Student: An aspartate stands beside a patch of leucines and isoleucines on this target, an Hpt domain-containing protein from Vibrio parahaemolyticus.

Target: QTSPQEQAIQSKVVQVPKAEESDVVIINPSVIESDMKILGREKMLHIINLFRTTSADVLSKLQASAEDNDSKEVKNLAHKLKGSAGSLGLTALMNACQAIEAAPQPLDTYNATKDDLVSQVSASIQALDELLAK

Starting minibinder: MTEAEVLLKEFGFDPEEVKAYFEKIKKNPKKYEKLEKRIEKLKKKGPKKLSKKERGYFLAYKIFAALGLPPMPEDFAEKLLKKAKKLLQ

Folding the sequences together gives this model.
């Protein structure tokens, strides 16, 4: 680990800077582990595939609603994605959706954070896949 | 038909019954909010204490939750899951 002064100097080397990082983890694995004990692996794989398709659909509709300036529909879609993410223990994605849903103007927050939201969906799906590959 | 309806059909759910479910939610959202409490009770019982019916309902809940949908009543879920179980087995 380098000193704080060395890290400040290294910012000139064009390293990939990270915005103020979140302490929220991508996935709480106990949710999937508990569900798998109830349902079994095969059914959990089907549920994860449903989430993969649904999250892609919601992201597409979020962008379309934002282009139509439909803040109410943006809020509704964020709420739906929050619920599905929460059901699978996808904490970072759930929190990103909550930030949009609870914002005074959900459209503005979505427009400001949409690239992060898309990245969080991809990261969430990768975390699910890795958890189920074990 | 929406992506959710297509996926529910592929999972063995009847598209007309799914459509009717959405209409019922619009008319009585508070009734469907109470079903969340039922789900929490199933989770607290744990996997060894759940009956076959309760496991089926939990599956329907997880499918609908993954699609961003509110939970359905147990008798409706049982009917749909009998169809889905045949297709998934």
């Amino acid at each position: 680990q380098t000193s704080p002064q060395e890290q400040a100097i290294q910012s000139k080397v064009v390293q990939v800077p990270k915005a103020e990082e979140s302490d929220v983890v991508i996935i709480n694995p106990s949710v999937i582990e508990s569900d798998m004990k109830i349902l079994g692996r095969e059914k959990m794989l089907h549920i994860i595939n449903l989430f993969r398709t649904t999250s892609a659909d919601v992201l597409s509709k979020l962008q379309a609603s934002a282009e139509d300036n439909d803040s109410k529909e943006v809020k509704n879609l964020a709420h739906k994605l929050k619920g599905s993410a929460g059901s699978l223990g996808l904490t970072a994605l759930m929190n990103a959706c909550q930030a949009i849903e609870a914002a005074p103007q959900p459209l503005d927050t979505y427009n400001a954070t949409k690239d992060d939201l898309v990245s969080q969906v991809s990261a969430s799906i990768q975390a699910l896949d890795e958890l189920l590959a074990k | 038909m929406t992506e959710a309806e297509v996926l529910l059909k592929e999972f063995g759910f009847d598209p007309e019954e799914v459509k009717a479910y959405f209409e019922k939610i619009k008319k009585n959202p508070k009734k469907y909010e109470k079903l969340e409490k039922r789900i929490e009770k199933l989770k607290k019982k744990g996997p060894k204490k759940l009956s076959k019916k309760e496991r089926g309902y939990f599956l329907a809940y997880k499918i609908f939750a993954a699609l961003g949908l509110p939970p359905m009543p147990e008798d409706f879920a049982e009917k749909l899951l009998k169809k889905a179980k045949k297709l998934l087995q």

How do they meet?

Tutor: That aspartate, target Asp35, forms a salt bridge with binder Lys62. The binder's fourth helix lies across target Ile38, Leu39, Ile47 and Leu50, with its first helix alongside. All structures and binding effects here are computed predictions, not experimental findings. The starting design is our reference, the best so far.

Student: Does I39V/A66G make the binder less sticky?

Tutor: Yes, far less in the prediction, with no reliable pose. Binder Ile39, in helix 3, has no steady target contact, while Ala66, in helix 4, grazes target Ile47, Leu50 and Phe51. Glycine may loosen that helix, but either mutation could be responsible.

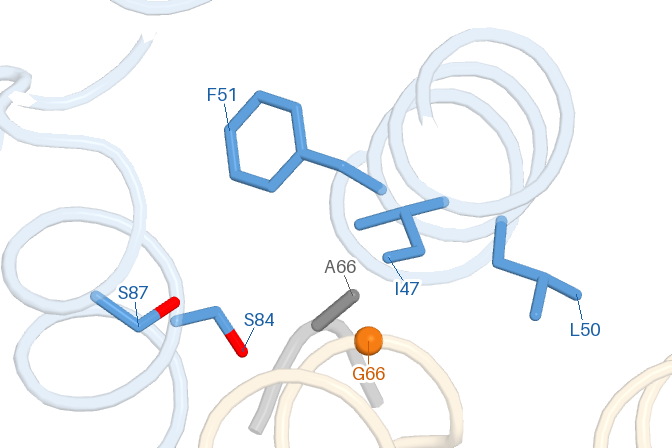
A66G near target Ile47, Leu50 and Phe51, with the old side chain gray, the new orange and target residues blue. Here and below, any dashes link polar atoms that lie close in one sampled model; the description keeps to bonds found in a majority of the models.

Student: Is it true that R55M/K62H binds more poorly than the reference?

Tutor: Yes, predicted binding is weaker. In binder helix 4, Met55 rests on target Ile38 without arginine's hydrogen bond to its backbone. His62 hydrogen-bonds to target Asp35, but the salt bridge and the contact with target Leu39 disappear. Shorter, mostly neutral histidine is probably an incomplete substitute for lysine.

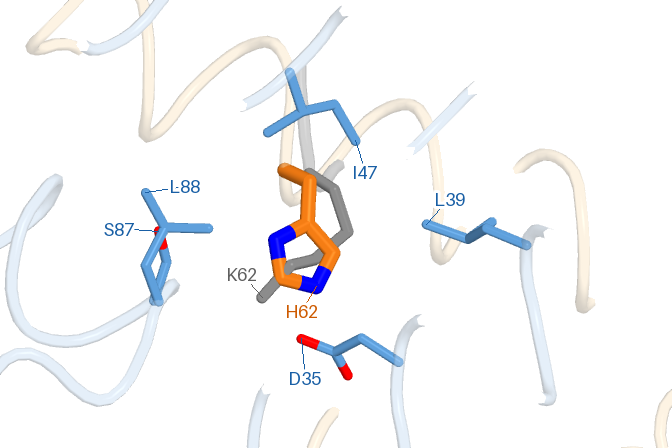
K62H with target Asp35, Leu39 and Ser87.

Student: Is L50F/L59N bad news for binding?

Tutor: Yes, very bad news: the model cannot place this mutant confidently. Binder Leu50, in a loop, normally touches target Ile38, and Leu59, in helix 4, covers target Leu39 and Lys43. A bulky ring or a small polar amide may fit poorly there.

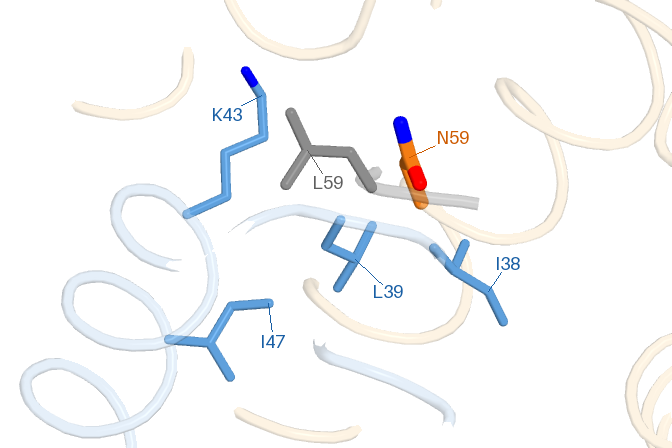
L59N with target Leu39 and Lys43.

Student: Does L7S/R55F damage binding?

Tutor: It doesn't; predicted binding is stable. Binder Ser7, in helix 1, gives up most of leucine's contact with target Leu50 and Thr53. Phe55 trades the backbone hydrogen bond for packing against target Ile38, Leu39 and Lys43, which may compensate. We keep the reference.

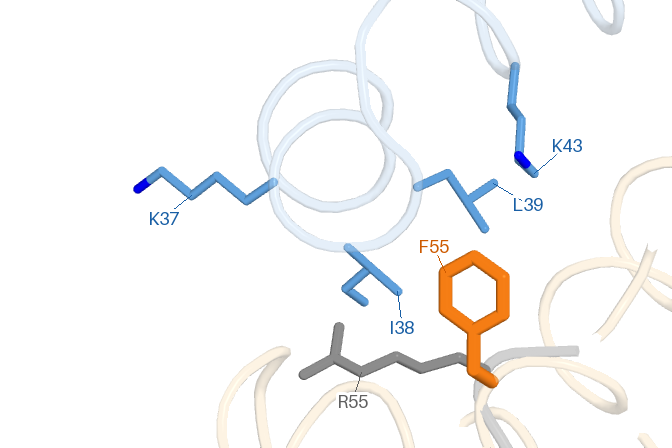
R55F with target Ile38, Leu39 and Lys43.

Student: After L59H/L88D, does binding go down?

Tutor: No, it is predicted to stay level. Binder His59 covers target Leu39 and Lys43 as leucine does, so some polarity seems acceptable there. Asp88, at the binder's tail, replaces a leucine with no steady contact and only brushes target Glu42.

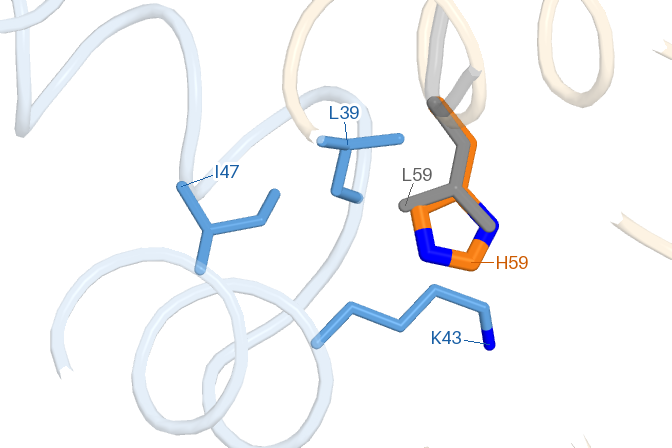
L59H with target Leu39 and Lys43.

Student: Is the L50M/K62E mutant less sticky?

Tutor: Yes, much less by prediction, and its pose is uncertain. Methionine changes the binder loop facing target Ile38, while glutamate replaces the positive partner of target Asp35 with a negative charge. Repulsion is plausible, though not isolated here.

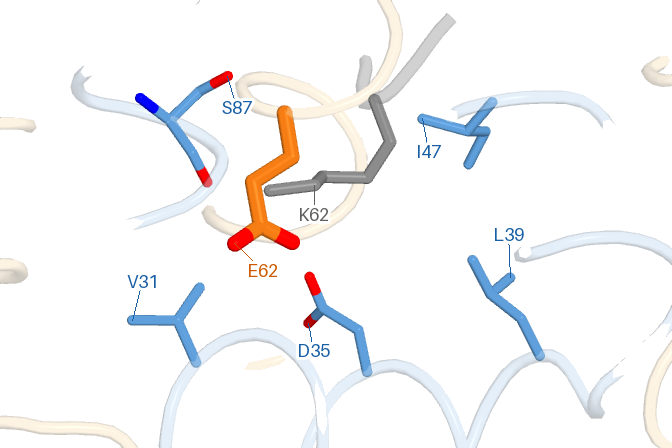
K62E with target Asp35 and Leu39.

Student: Does L7F/L88E bind more poorly than the reference?

Tutor: No, computed binding is comparable. Binder Phe7 touches target Leu50 and Thr53 just as leucine does, and Glu88 hardly reaches target Lys43. Extra bulk at position 7 apparently buys nothing.

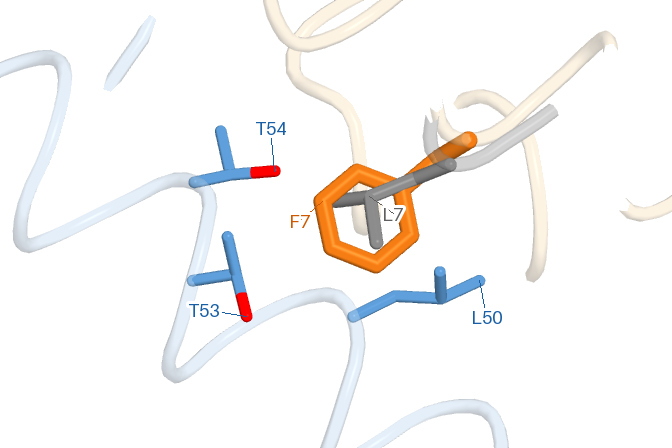
L7F with target Leu50 and Thr53.

Student: Is L50N/A66E bad news?

Tutor: Yes, the model expects weaker binding. Binder Asn50 loses target Ile38. Glu66 hydrogen-bonds to target Ser84 and Ser87, but also presses its charge against target Ile47, Leu50 and Leu88, and binder Pro47, Lys62 and Ile63 each lose a contact. Burying a carboxylate may cost more than the new bonds return.

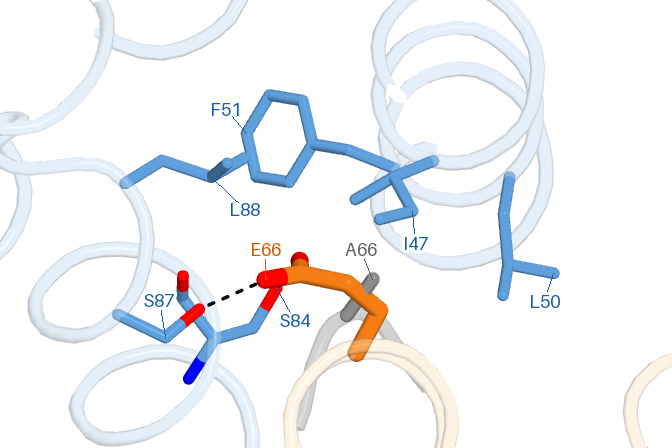
A66E with target Ile47, Leu50, Ser84 and Ser87.

Student: Does F58Y/Y61H damage binding?

Tutor: It doesn't; the prediction holds steady. In binder helix 4, Tyr58 keeps phenylalanine's packing on target Asp35, Ile38 and Leu39 and adds a hydrogen bond to the aspartate. His61 loses a faint touch on target Ser87, and binder Lys62 leaves target Ile47. The reference stays.

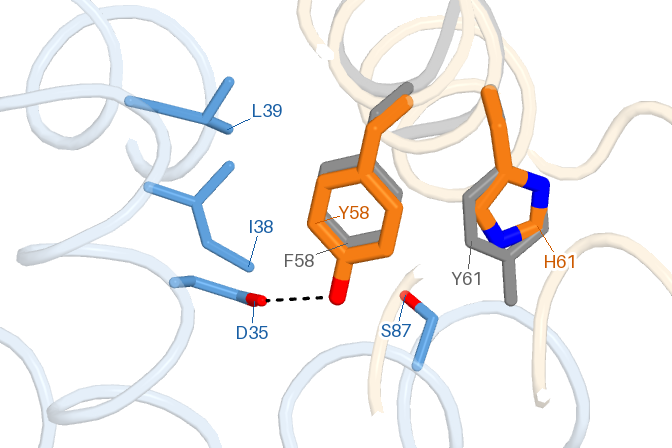
F58Y/Y61H with target Asp35, Ile38, Leu39 and Ser87.

Student: After F58E/L67E, does binding go down?

Tutor: Yes, predicted binding falls sharply, leaving no trustworthy pose. Both mutations put charge where binder helix 4 has hydrophobic contacts: Phe58 with target Ile38 and Leu39, and Leu67 with target Leu50. Glu58 might also repel target Asp35.

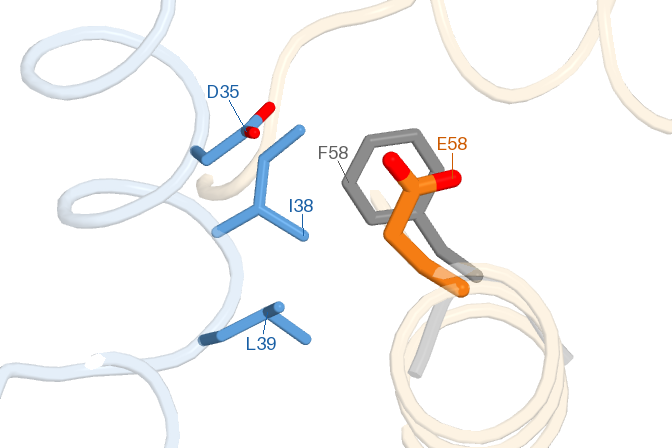
F58E laid onto the reference pose, with target Asp35, Ile38 and Leu39.

Student: Does L59E/K62G make the binder less sticky?

Tutor: Yes, far less in the model, which finds no convincing arrangement. Binder Gly62 has no side chain to pair with target Asp35, and Glu59 would bring charge beside target Leu39. Their shares of the loss can't be separated.

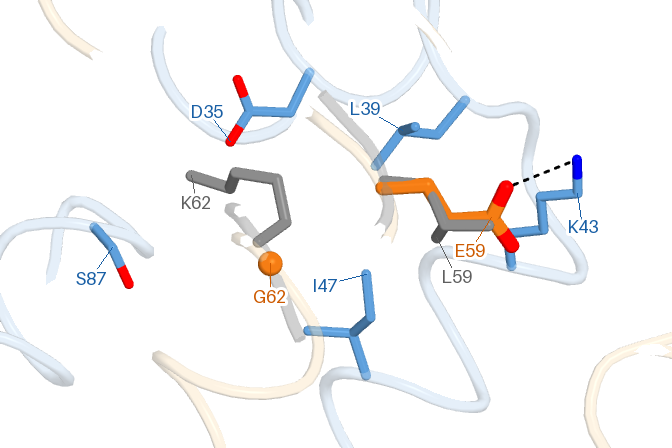
L59E/K62G with target Asp35, Leu39 and Lys43.

Student: Is P47L/L88V a poorer binder than the reference?

Tutor: Yes, it is predicted to be. Binder Pro47, in a loop, touches target Lys37 and Ile38; leucine keeps only Ile38. Val88 makes no steady contact, and binder Leu7 slips off target Thr53. Proline's rigidity may help shape the loop.

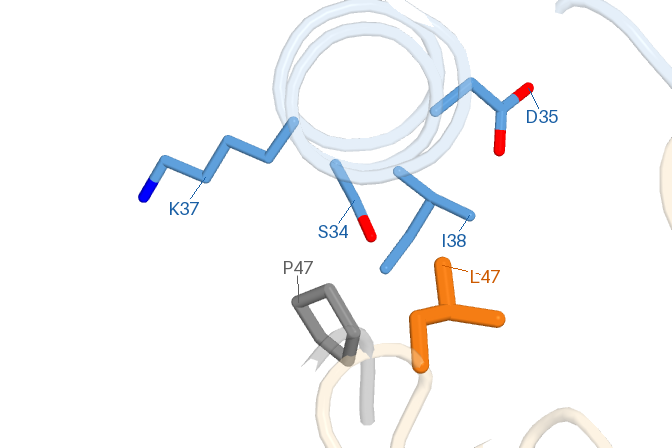
P47L with target Lys37 and Ile38.

Student: Is R55L/F58M bad news?

Tutor: Yes, the predicted loss is large. Binder Leu55 touches target Ile38 without the hydrogen bond. Met58 also keeps Ile38 but loses target Asp35 and Leu39, and binder Leu59 lets go of Leu39 too. A flexible chain probably covers this patch less well than a ring.

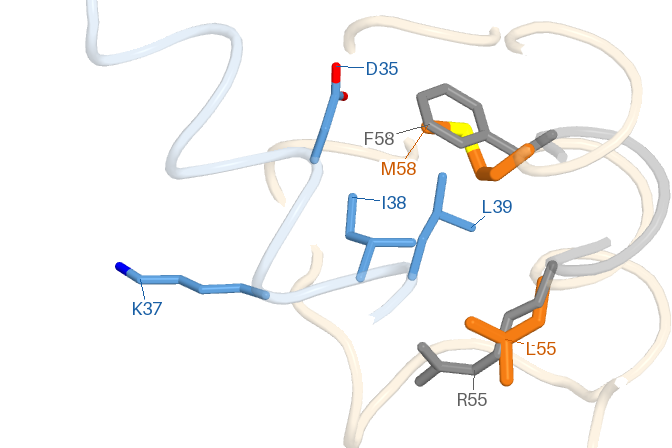
R55L/F58M with target Asp35, Ile38 and Leu39.

Student: Does L7A/E17L damage binding?

Tutor: It doesn't; predicted binding improves, and this mutant becomes the reference. Binder Ala7 gives up target Leu50 and Thr53, and position 17, in helix 2, has no steady target contact before or after. These contacts don't explain the gain.

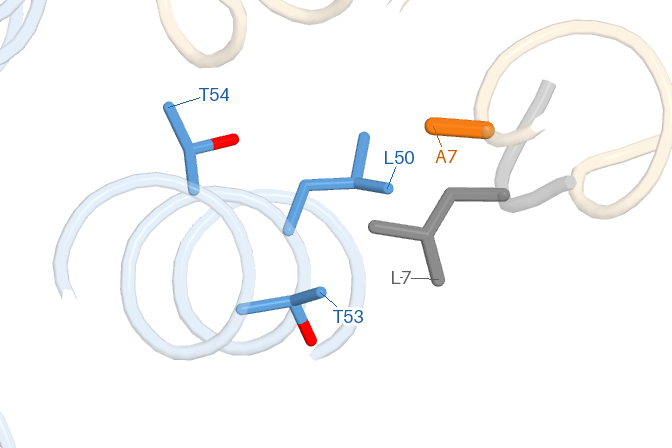
L7A with target Leu50, Thr53 and Thr54.

Student: After K43R/K62F, does binding go down?

Tutor: Yes, steeply in the prediction. Binder Phe62 packs against target Asp35, Leu39, Ile47 and Leu88, but loses lysine's salt bridge and its hydrogen bond to the target Ser87 backbone. Binder Arg43, in helix 3, newly pairs with Asp35, apparently without making up the loss.

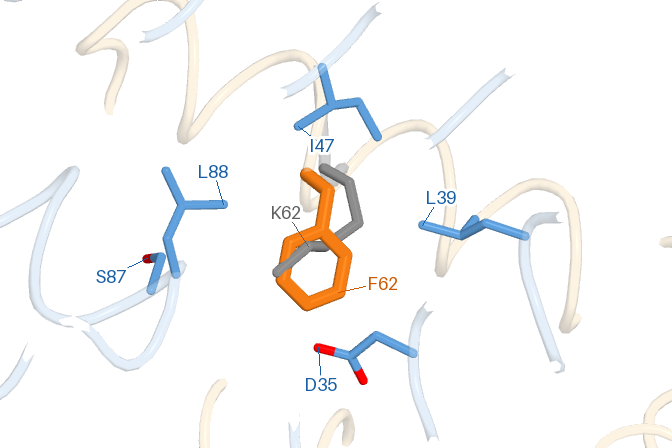
K62F with target Asp35, Leu39, Ile47 and Ser87.

Student: Is the L17I/P29G mutant less sticky?

Tutor: Yes, the model has it less sticky. Neither binder position 17 nor 29, in helix 3, holds a target contact before or after. The cause may lie in the binder's own fold.

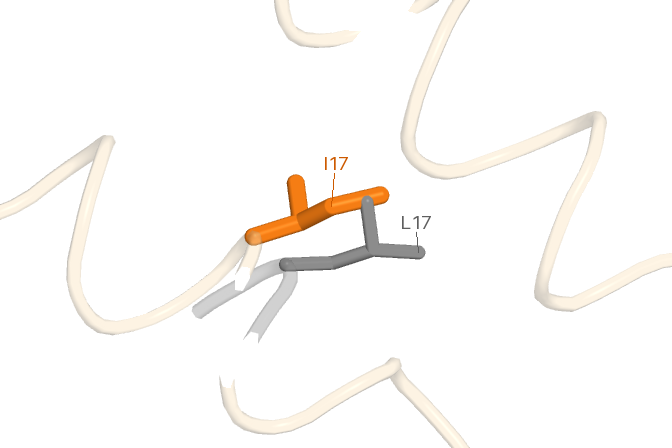
L17I, with no target residue close enough to draw.

Student: Does L8I/I25V bind more poorly than the reference?

Tutor: No, it is predicted to bind more strongly and becomes the reference. Neither position, in binder helices 1 and 2, has steady target contact in either form. Elsewhere, binder Glu3 gains a salt bridge with target Lys80, and Ala66 trades a backbone hydrogen bond to target Ser84 for packing on target Leu50, while binder Phe11 leaves target His46. Internal repacking may shift the fit.

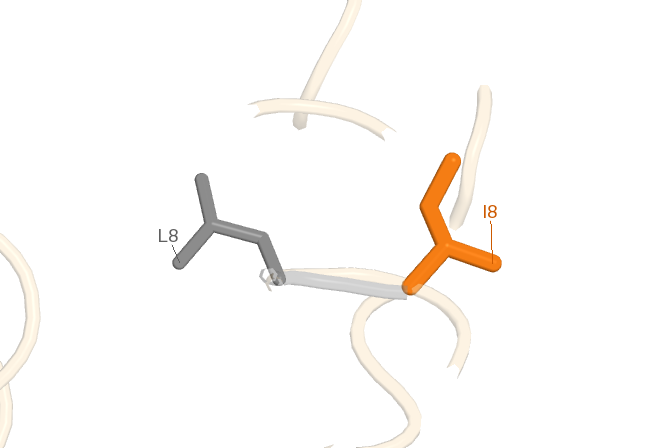
L8I with the old binder laid onto the new pose, and no target residue near enough to draw.

Student: Is Y61F/A66M bad news?

Tutor: Yes, expected binding weakens. Binder Phe61 loses tyrosine's light touch on target Ser87. Met66 reaches beyond target Leu50 to Ile47, Phe51, Ser84 and Leu88, but binder Lys62 leaves target Leu39, and Glu3 nears the like-charged target Asp57. The larger side chain may displace its neighbors.

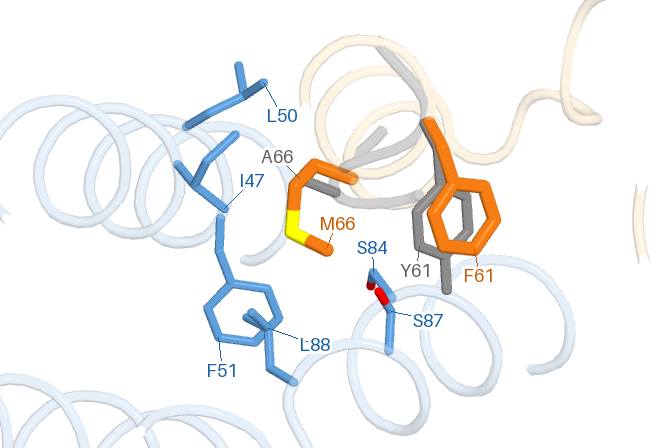
Y61F/A66M with target Ile47, Leu50, Phe51 and Ser87.

Student: Which design is best overall?

Tutor: The one carrying L7A/L8I/E17L/I25V, predicted to bind far better than the start, with a confidently modelled interface.

Final binder: MTEAEVAIKEFGFDPELVKAYFEKVKKNPKKYEKLEKRIEKLKKKGPKKLSKKERGYFLAYKIFAALGLPPMPEDFAEKLLKKAKKLLQ

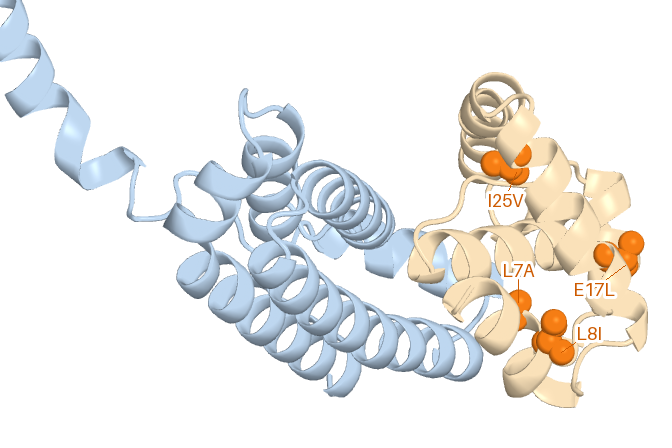
The final complex, with the target pale blue, the binder pale orange and side chains that differ from the start as orange spheres.

Student: What does this target want from a binder?

Tutor: Mutations come in pairs, so single preferences are inferences. The predictions favor lysine at binder position 62, pairing with target Asp35, and an aromatic ring at 58 over target Ile38 and Leu39. On the binder, leucine or histidine suits 59, arginine or phenylalanine suits 55, and loop residues Pro47 and Leu50 are best kept against target Ile38.

Toward target Ile47 and Leu50, they favor hydrophobic binder residues Phe11, Ile63 and Leu67, with a small alanine at 66. Binder position 7 is permissive, and the gains come with changes in the supporting helices. They disfavor acids near target Asp35 or the hydrophobic patch, glycine in binder helix 4, and bulk at 66, even when it adds contacts.